# Fitting an antibody to a bacterial ArsR family regulator

The site on this target, a bacterial ArsR family transcriptional regulator, posed a mixed chemical problem. Its helices and strands offered hydrophobic side chains that favor burial, while nearby loops carried an aspartate and a run of arginines, charges that are costly to take out of water without a partner. An antibody Fv had to accommodate both in a single pose.

Target sequence: MLEGVLGNINKERVLVYLIARGDGYPREIAAFFNAPLTPIQKQAENLESAGVLYSRFVGRSRVYALNPRCVYINELTALINRILEFYPEDIYDALMNNRRRPRKPEKPLKLTRANG

Starting heavy and light variable domains: VH: EVQLVESGAEVKKPGASVKVSCKASGYFFLQYRIHWVRQAPGQRLEWMGWILSLSILKKYSQKFQDRVTITRDTSASTAYMELSSLRSEDTAIYYCARERLSPYFPDDDDDDDNYFYWGQGTLVTVSS VL: QSALTQPASVSGSPGQSITISCTGTSSEVEDYDSASWFQQHPGKAPKLMLYDVSERASGVSSRFSGSKSGNTASLTISGLQAEDEADYYCSSVGKQNSEVFGGGTKLTVL

Predicted starting complex, target first:
């Protein structure tokens, strides 16, 4: 675990989840680790402010991913991958369940006059 | 314009190993899953395994797990598949394929490729 | 490793519609929208046609559509054309996040 280096276990949790799953909402990340939502959300916001993550809105929710324009993203990912080698097998196996393919949100209908 | 370019055809003897490379050109080596899938002449597609482009997470087919090693070099935008203890029945075209991890990233406007994009294939011939 | 079940072959005349089925387990088909369809012409790499059950890949004709019912995903091709003659494979997520392919269906356009 890197909480002594990163200053926060939830920062590690956010990074680990996004590396394994490709994207995530703070609620999903919190649920995965059985952690409170607010600390997870704060760390996702802090990592975005640092340029490590980026986000977009999907409906009312903000979804996060690793920022490919972060100049040290490969080195950070290598560090996180190194600690994943020491994760408990049950957590590692749960992270491998990374092939959820949700449907894309449908585009909203036009808000003016009659549909179509 | 992302392309997956596989290494050239190989001829091997039984008992040897082969290592096929799969290089992404025009690179956004983002959080993708890189699959290896083979097809023997006249046969169905056969999945061998996948690796994440930015992670150590990987999964092998139970059939191949004792003989296959899938690796990546993120800095070179390249994935590798090594198959050991080759036999004549391993004669096949070996494809790499890129699968997006996220329906949301990269933005649809930045990605003109499909969710599941295939390399051209590498013919490996194993002859006794 | 198990395979998704597809018919070995289907045929149709130009202008007709045909449907190719792909049957798996609940976790492979019913519970998630993870089914994909690939077209493969002889001597060529497979090409993605549909993903997430019903989403067409970029540049794929609207003649290709996808759906599912229970444990069966379906690819429907309307207005058959000679160039649609190819092998068609379905795929989905299998146990422990493996990939599972169907056995393939040869489409003949008569």

All structures and binding outcomes here are computer predictions, not measurements. Numbering runs sequentially along each chain, without an antibody numbering scheme, and the binder's residues are labelled heavy or light. Each variant was built on and compared with the working design, the best found up to that point.

## 1. Heavy Lys59Ser

Heavy Lys59, in CDR-H2, rested against target Met96. Changing it to serine was predicted to improve binding, and this variant became the working design. The serine only grazed the methionine, and light Asp33 lost its packing against target Arg103. These contacts did not explain the gain.

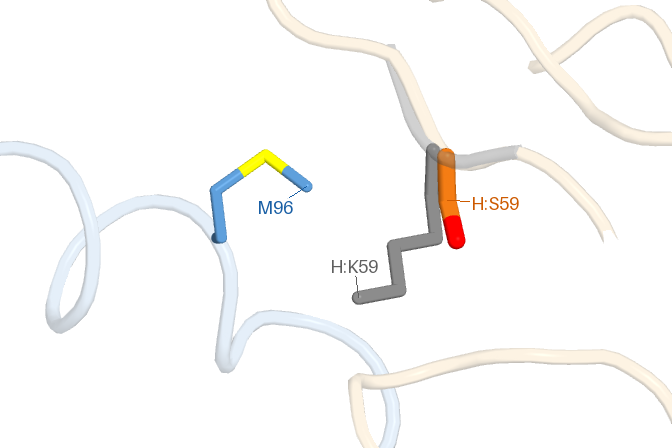
Heavy Lys59Ser beside target Met96, with the old side chain gray, the new one orange and target residues blue. These views use one predicted model apiece and draw its polar contacts as dashes; the text goes by what most predictions agree on, which may be fewer bonds.

## 2. Heavy Ser55Pro/Ser102Asn/Pro103Arg

Heavy Ser55, in CDR-H2, brushed target Ile19 and Asn81. In CDR-H3, heavy Ser102 hydrogen-bonded to target Asp23, and heavy Pro103 lay against target Pro105. Given these three edits, the model expected greatly diminished binding.

The pose shifted. Heavy Pro55 grazed target Asn81, heavy Asn102 lost the serine's hydrogen bond, and the heavy Arg103 backbone bonded to target Asp23. CDR-H2 gave up contacts with target Ala20, Asn81 and Met96, which may have outweighed the new ones, though no single edit could be blamed.

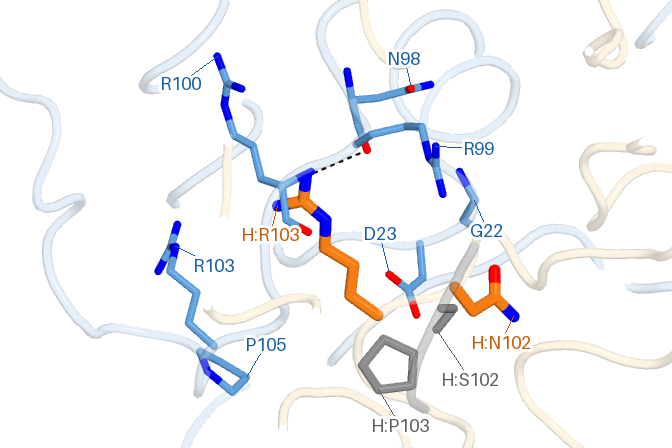
Heavy Ser102Asn/Pro103Arg near target Gly22, Asp23 and Pro105.

## 3. Heavy Phe28Gly/Lys58Asn/Ser102Met

Heavy Phe28, in CDR-H1, leaned on target Pro68, heavy Lys58 skimmed target Met96, and heavy Ser102 bonded to target Asp23. With these edits introduced, the predicted verdict was severe impairment. No reliable complex emerged. Losing an aromatic ring and a hydrogen-bonding hydroxyl could each have contributed.

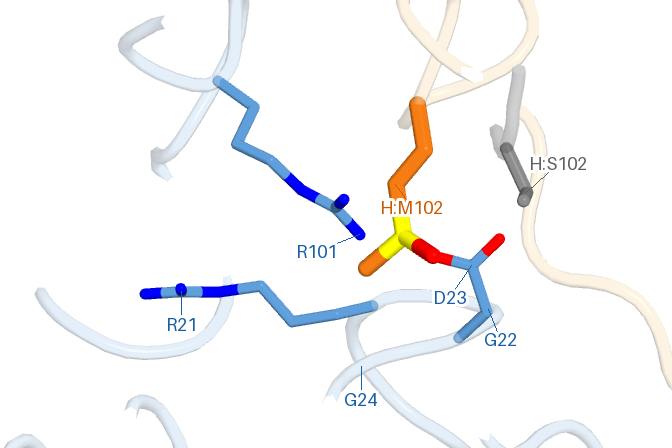
Heavy Ser102Met near target Arg21, Gly22 and Asp23.

## 4. Heavy Pro103Arg

Heavy Pro103 made a nonpolar contact with target Pro105. Introduced alone, arginine impaired predicted binding. Its backbone and that of heavy Tyr104 bonded to target Asp23, but the pose moved and heavy Leu52 left target Ala20. Unlike proline, arginine has a backbone NH to donate, yet in this setting the rearrangement apparently cost more than the new bonds returned.

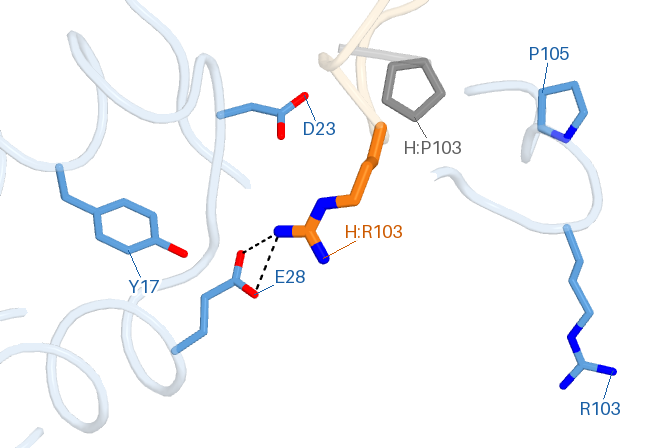
Heavy Pro103Arg near target Asp23, Glu28 and Pro105.

## 5. Heavy Ser102Asn

Heavy Ser102 sat against target Asp23 and hydrogen-bonded to it. Relative to the working design, asparagine weakened the modelled association. It bonded to the backbone of target Gly22 instead, the pose shifted, and heavy Leu52 again lost target Ala20. The larger side chain may have fitted this tight loop less well than serine.

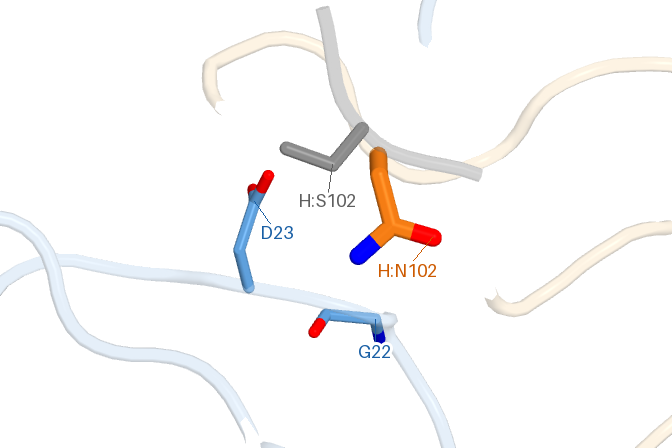
Heavy Ser102Asn beside target Gly22 and Asp23.

## 6. Heavy Ser55Pro/Pro103Arg/Pro106Asp

Heavy Ser55 lightly touched target Ile19 and Asn81, heavy Pro103 met target Pro105, and heavy Pro106 grazed target Tyr54. This variant was predicted to be a stronger binder and became the working design.

In a shifted pose, heavy Pro55 settled against target Asn81 and the heavy Arg103 backbone bonded to target Asp23, while heavy Asp106 found no lasting partner. Heavy Leu30 gained target Leu66 and Thr77, and heavy Ser53 bonded to the target Ile19 backbone. The losses included the hydrogen bonds of heavy Leu54 and Ser102.

Heavy Pro103Arg had been unfavorable alone, so the gain depended on its companions. Removing both CDR-H3 prolines may have let the loop reseat, and the aspartate may have offset the added positive charge, but neither idea was tested separately.

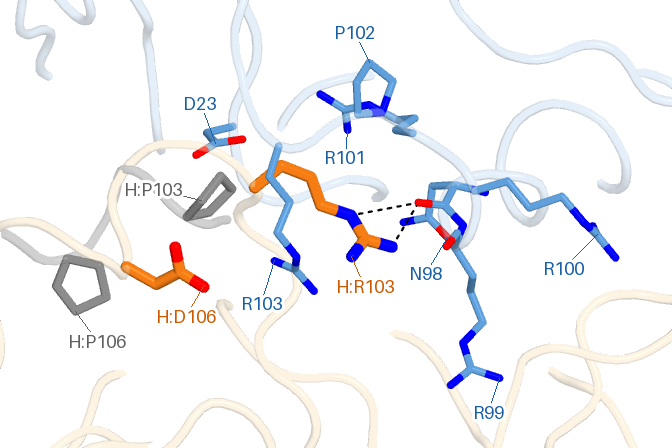
Heavy Pro103Arg/Pro106Asp near target Asp23 and the stretch from Asn98 to Arg103.

## 7. Heavy Trp50Tyr/Leu52Gln and light Asp52Pro

Heavy Trp50 pressed against target Met96, while heavy Leu52 and light Asp52 only skimmed target Ala20 and Arg103, respectively. Together, the edits were predicted to impair binding severely. The complex could not be placed with confidence. A less hydrophobic CDR-H2 or a proline-constrained CDR-L2 might have been responsible.

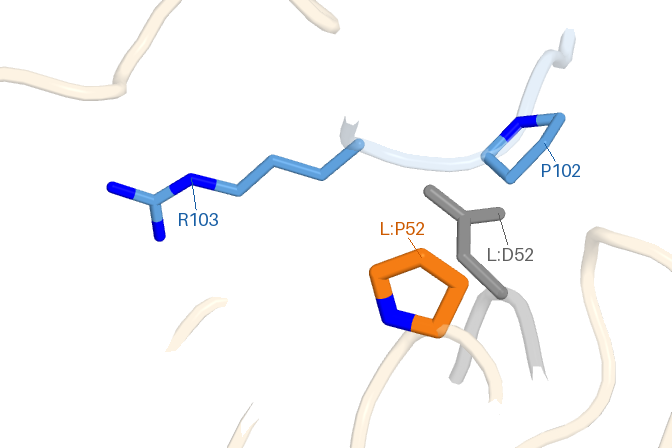
Light Asp52Pro near target Pro102 and Arg103.

## 8. Heavy Ser102Asp/Tyr104Val and light Tyr51Gln

Heavy Ser102 adjoined target Asp23. Heavy Tyr104 lay among target Tyr25, Val58, Val63 and Pro105, and hydrogen-bonded to target Asp23 and Glu28. Light Tyr51, in the framework, had no persistent contact. Given these edits, the model expected far poorer binding.

No dependable pose was found. Valine lacks tyrosine's reach and hydroxyl, and the new aspartate would have faced a like charge, so either could have contributed.

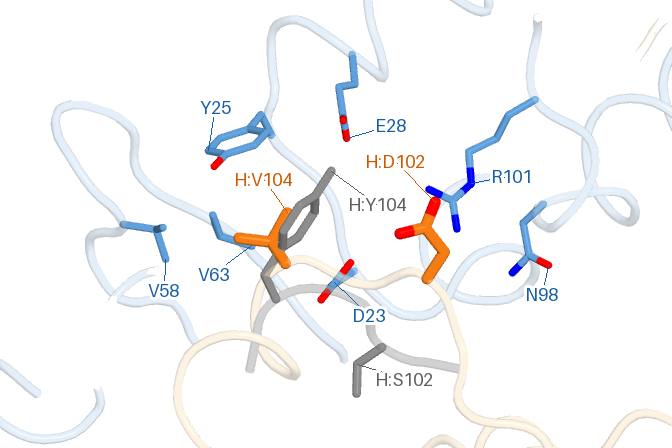
Heavy Ser102Asp/Tyr104Val near target Asp23, Tyr25, Glu28, Val58 and Val63.

## 9. Heavy Ser53Lys

Heavy Ser53 nestled against target Ile19 and bonded to its backbone. With lysine there, the computed verdict was a large impairment. The lysine kept the bond and also reached target Thr77 and Asn81, but heavy Leu30 lost target Leu66, Ile73 and Thr77, gaining only Asn74. The long, charged chain seems to have crowded out a better hydrophobic contact.

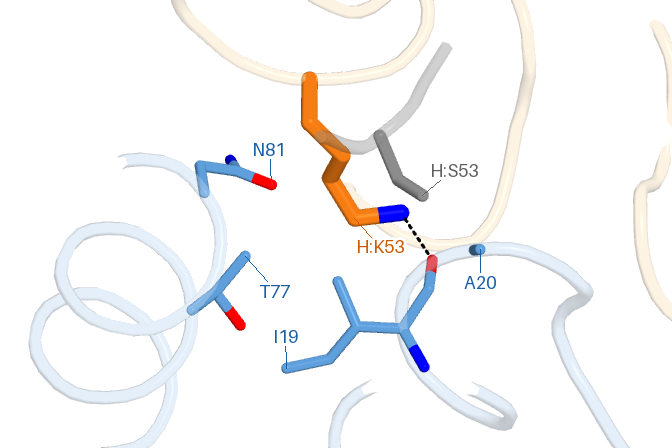
Heavy Ser53Lys among target Ile19, Ala20, Thr77 and Asn81.

## 10. Heavy Glu99Trp/Ser102Phe/Asp109Trp

Within CDR-H3, heavy Glu99 formed a salt bridge with target Arg99, heavy Ser102 touched target Asp23, and heavy Asp109 had no regular partner. Introducing three aromatics sharply impaired predicted binding and left the pose undetermined. Trading two acids and a small polar residue for bulky rings plausibly suited this charged region poorly.

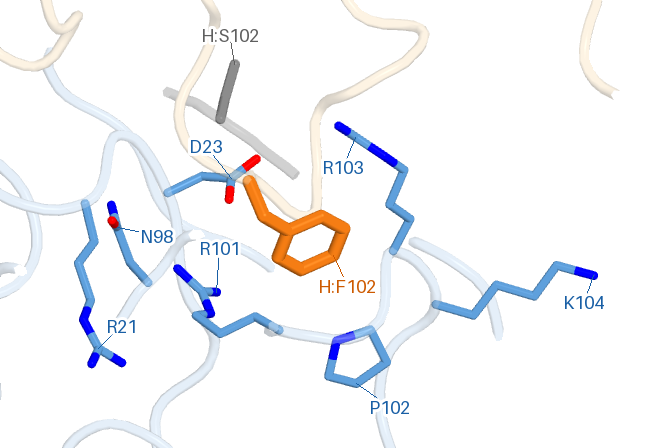
Heavy Ser102Phe, laid onto the working design's pose, near target Arg21, Asp23 and Arg101.

## 11. Heavy Leu54Thr/Leu101Thr and light Glu30Ser

Heavy Leu54 was tucked among target Ile19, Ala20, Ile80 and Asn81. Heavy Leu101 brushed target Ile19 through Gly22 and Asn98, and light Glu30 formed a salt bridge with target Arg100. These edits greatly weakened the modelled association.

The pose moved, leaving heavy Thr54 just grazing target Asn81 and light Ser30 without a partner. The heavy Thr101 backbone bonded to target Asn98, and the light chain gained some packing. That apparently could not replace a buried leucine and an ion pair.

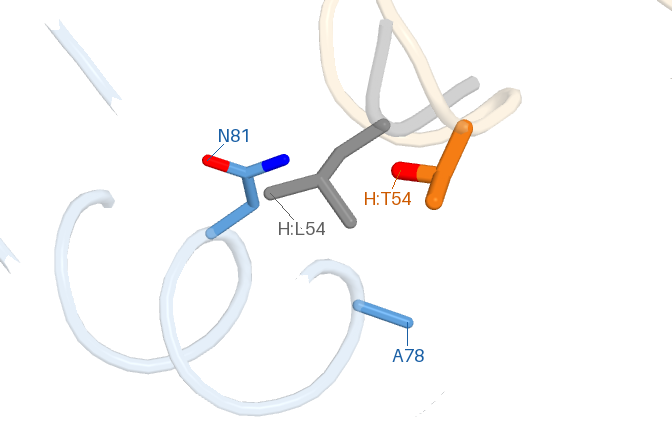
Heavy Leu54Thr, with the old binder laid onto the new pose, near target Ala78 and Asn81.

## 12. Heavy Ser59Lys

Heavy Ser59 now had no sustained target contact. The variant restoring lysine was predicted to bind about equally well, and serine was kept. The lysine made no steady contact either, suggesting that the earlier advantage of serine belonged to the earlier pose.

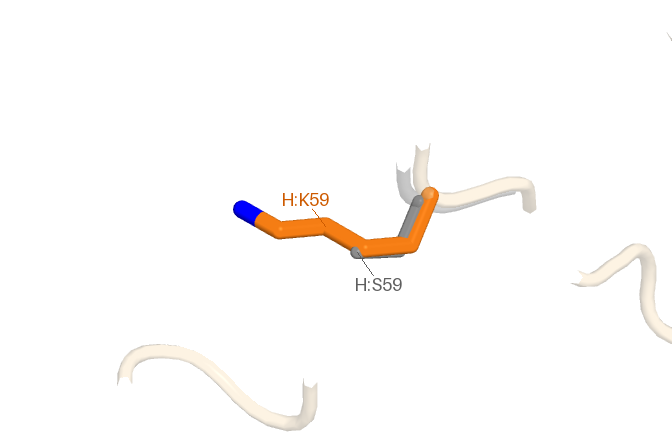
Heavy Ser59Lys, with no target residue close enough to draw.

## 13. Heavy Leu54Gln/Glu99Tyr/Asp109His

Heavy Leu54 filled the space between target Ile19, Ala20, Ile80 and Asn81, heavy Glu99 paired with target Arg99, and heavy Asp109 made no consistent contact. These edits were expected to impair binding greatly. No trustworthy pose resulted. As in variant 11, a hydrophobic anchor and a salt bridge were removed together, so their effects could not be separated.

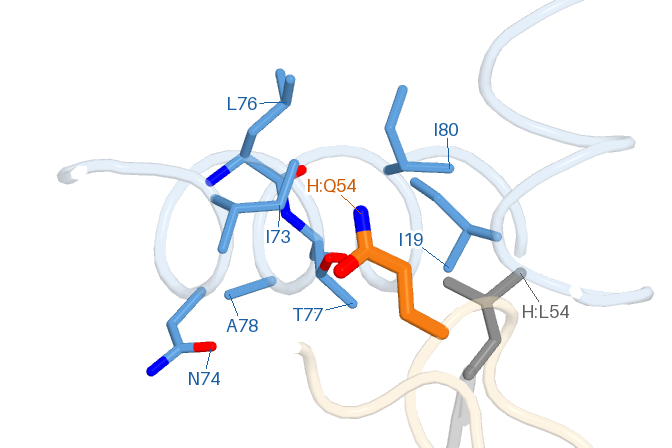
Heavy Leu54Gln, laid onto the working design's pose, near target Ile19, Thr77 and Ile80.

## 14. Light Gln96Lys

Light Gln96, in CDR-L3, had no stable contact with the target. Given lysine, the model expected much weaker binding. The lysine also lacked a partner, yet heavy Leu30 lost target Leu66 and Ile73, and heavy Gln31 lost its packing against target Gly22. Repulsion from nearby target Arg100 was possible, but direct contacts did not account for the result.

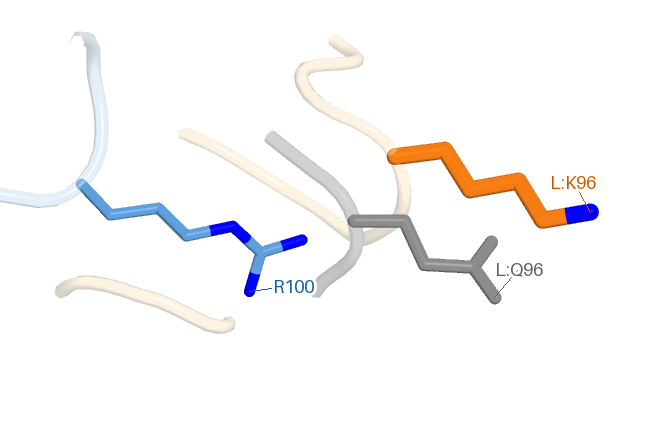
Light Gln96Lys near target Arg100.

## 15. Light Glu55Lys

Light Glu55, in CDR-L2, likewise had no steady partner. With its charge reversed, the predicted verdict was a major impairment. The lysine stayed clear of the target, but the pose shifted. Despite new contacts elsewhere, heavy Leu30 again lost target Leu66 and Ile73, and heavy Gln31 lost its bond to the target Gly22 backbone. Weaker long-range attraction to the target's basic tail was a plausible cause.

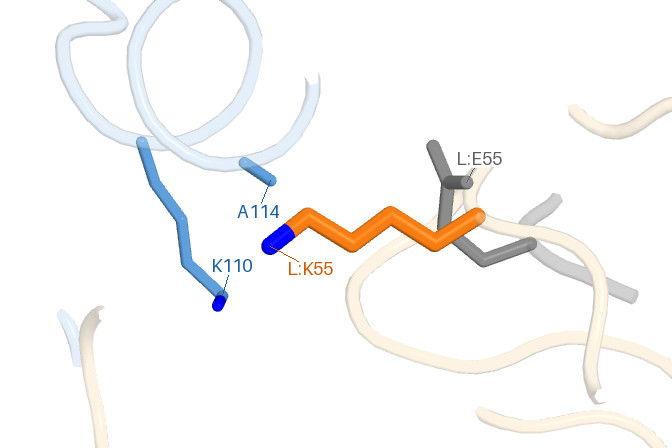
Light Glu55Lys near target Lys110 and Ala114.

## What the target wants from a binder

The best design was variant 6, carrying heavy Ser55Pro/Lys59Ser/Pro103Arg/Pro106Asp. It had a confidently modelled interface and was predicted to bind far better than the starting design.

Best design: VH: EVQLVESGAEVKKPGASVKVSCKASGYFFLQYRIHWVRQAPGQRLEWMGWILSLPILKSYSQKFQDRVTITRDTSASTAYMELSSLRSEDTAIYYCARERLSRYFDDDDDDDDNYFYWGQGTLVTVSS VL: QSALTQPASVSGSPGQSITISCTGTSSEVEDYDSASWFQQHPGKAPKLMLYDVSERASGVSSRFSGSKSGNTASLTISGLQAEDEADYYCSSVGKQNSEVFGGGTKLTVL

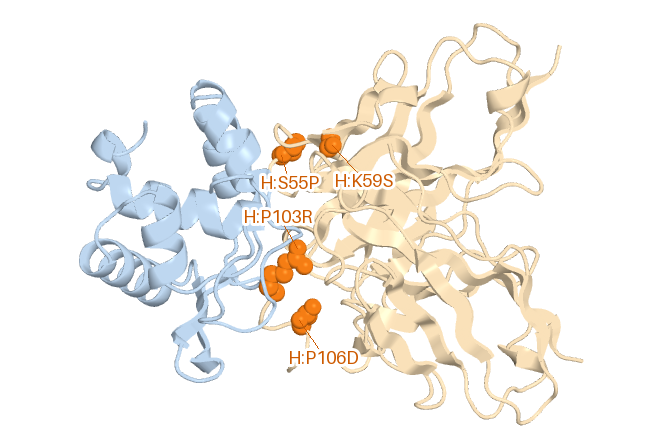
The whole final complex, with the target pale blue, the binder pale orange and side chains that differ from the start as orange spheres.

The predictions favored hydrophobic side chains along the target's helical face. Heavy Phe28 and Leu30 covered target Leu66 and Ile73, heavy Leu54 met target Ile19 and Ile80, and heavy Trp50, Ile56 and Leu57 shared target Leu84, Tyr92 and Met96. In CDR-H3, the aromatic heavy Tyr104 and Phe105 covered target Val58 and Val63, while the backbone of heavy residues 103 to 105 bonded to target Asp23. Acids suited the basic tail, with heavy Glu99 and light Glu99 pairing with target Arg99, and light Glu30 with target Arg100. Most of these roles rested on the modelled structure or on combined edits.

Single edits gave firmer guidance. The predictions favored small serines at heavy 53 and 102 and disfavored lysine at light 55 and 96, even without direct contact, while heavy 59 ultimately tolerated either serine or lysine. They favored heavy Arg103 only alongside heavy Pro55 and Asp106, so those three edits are best carried as a set.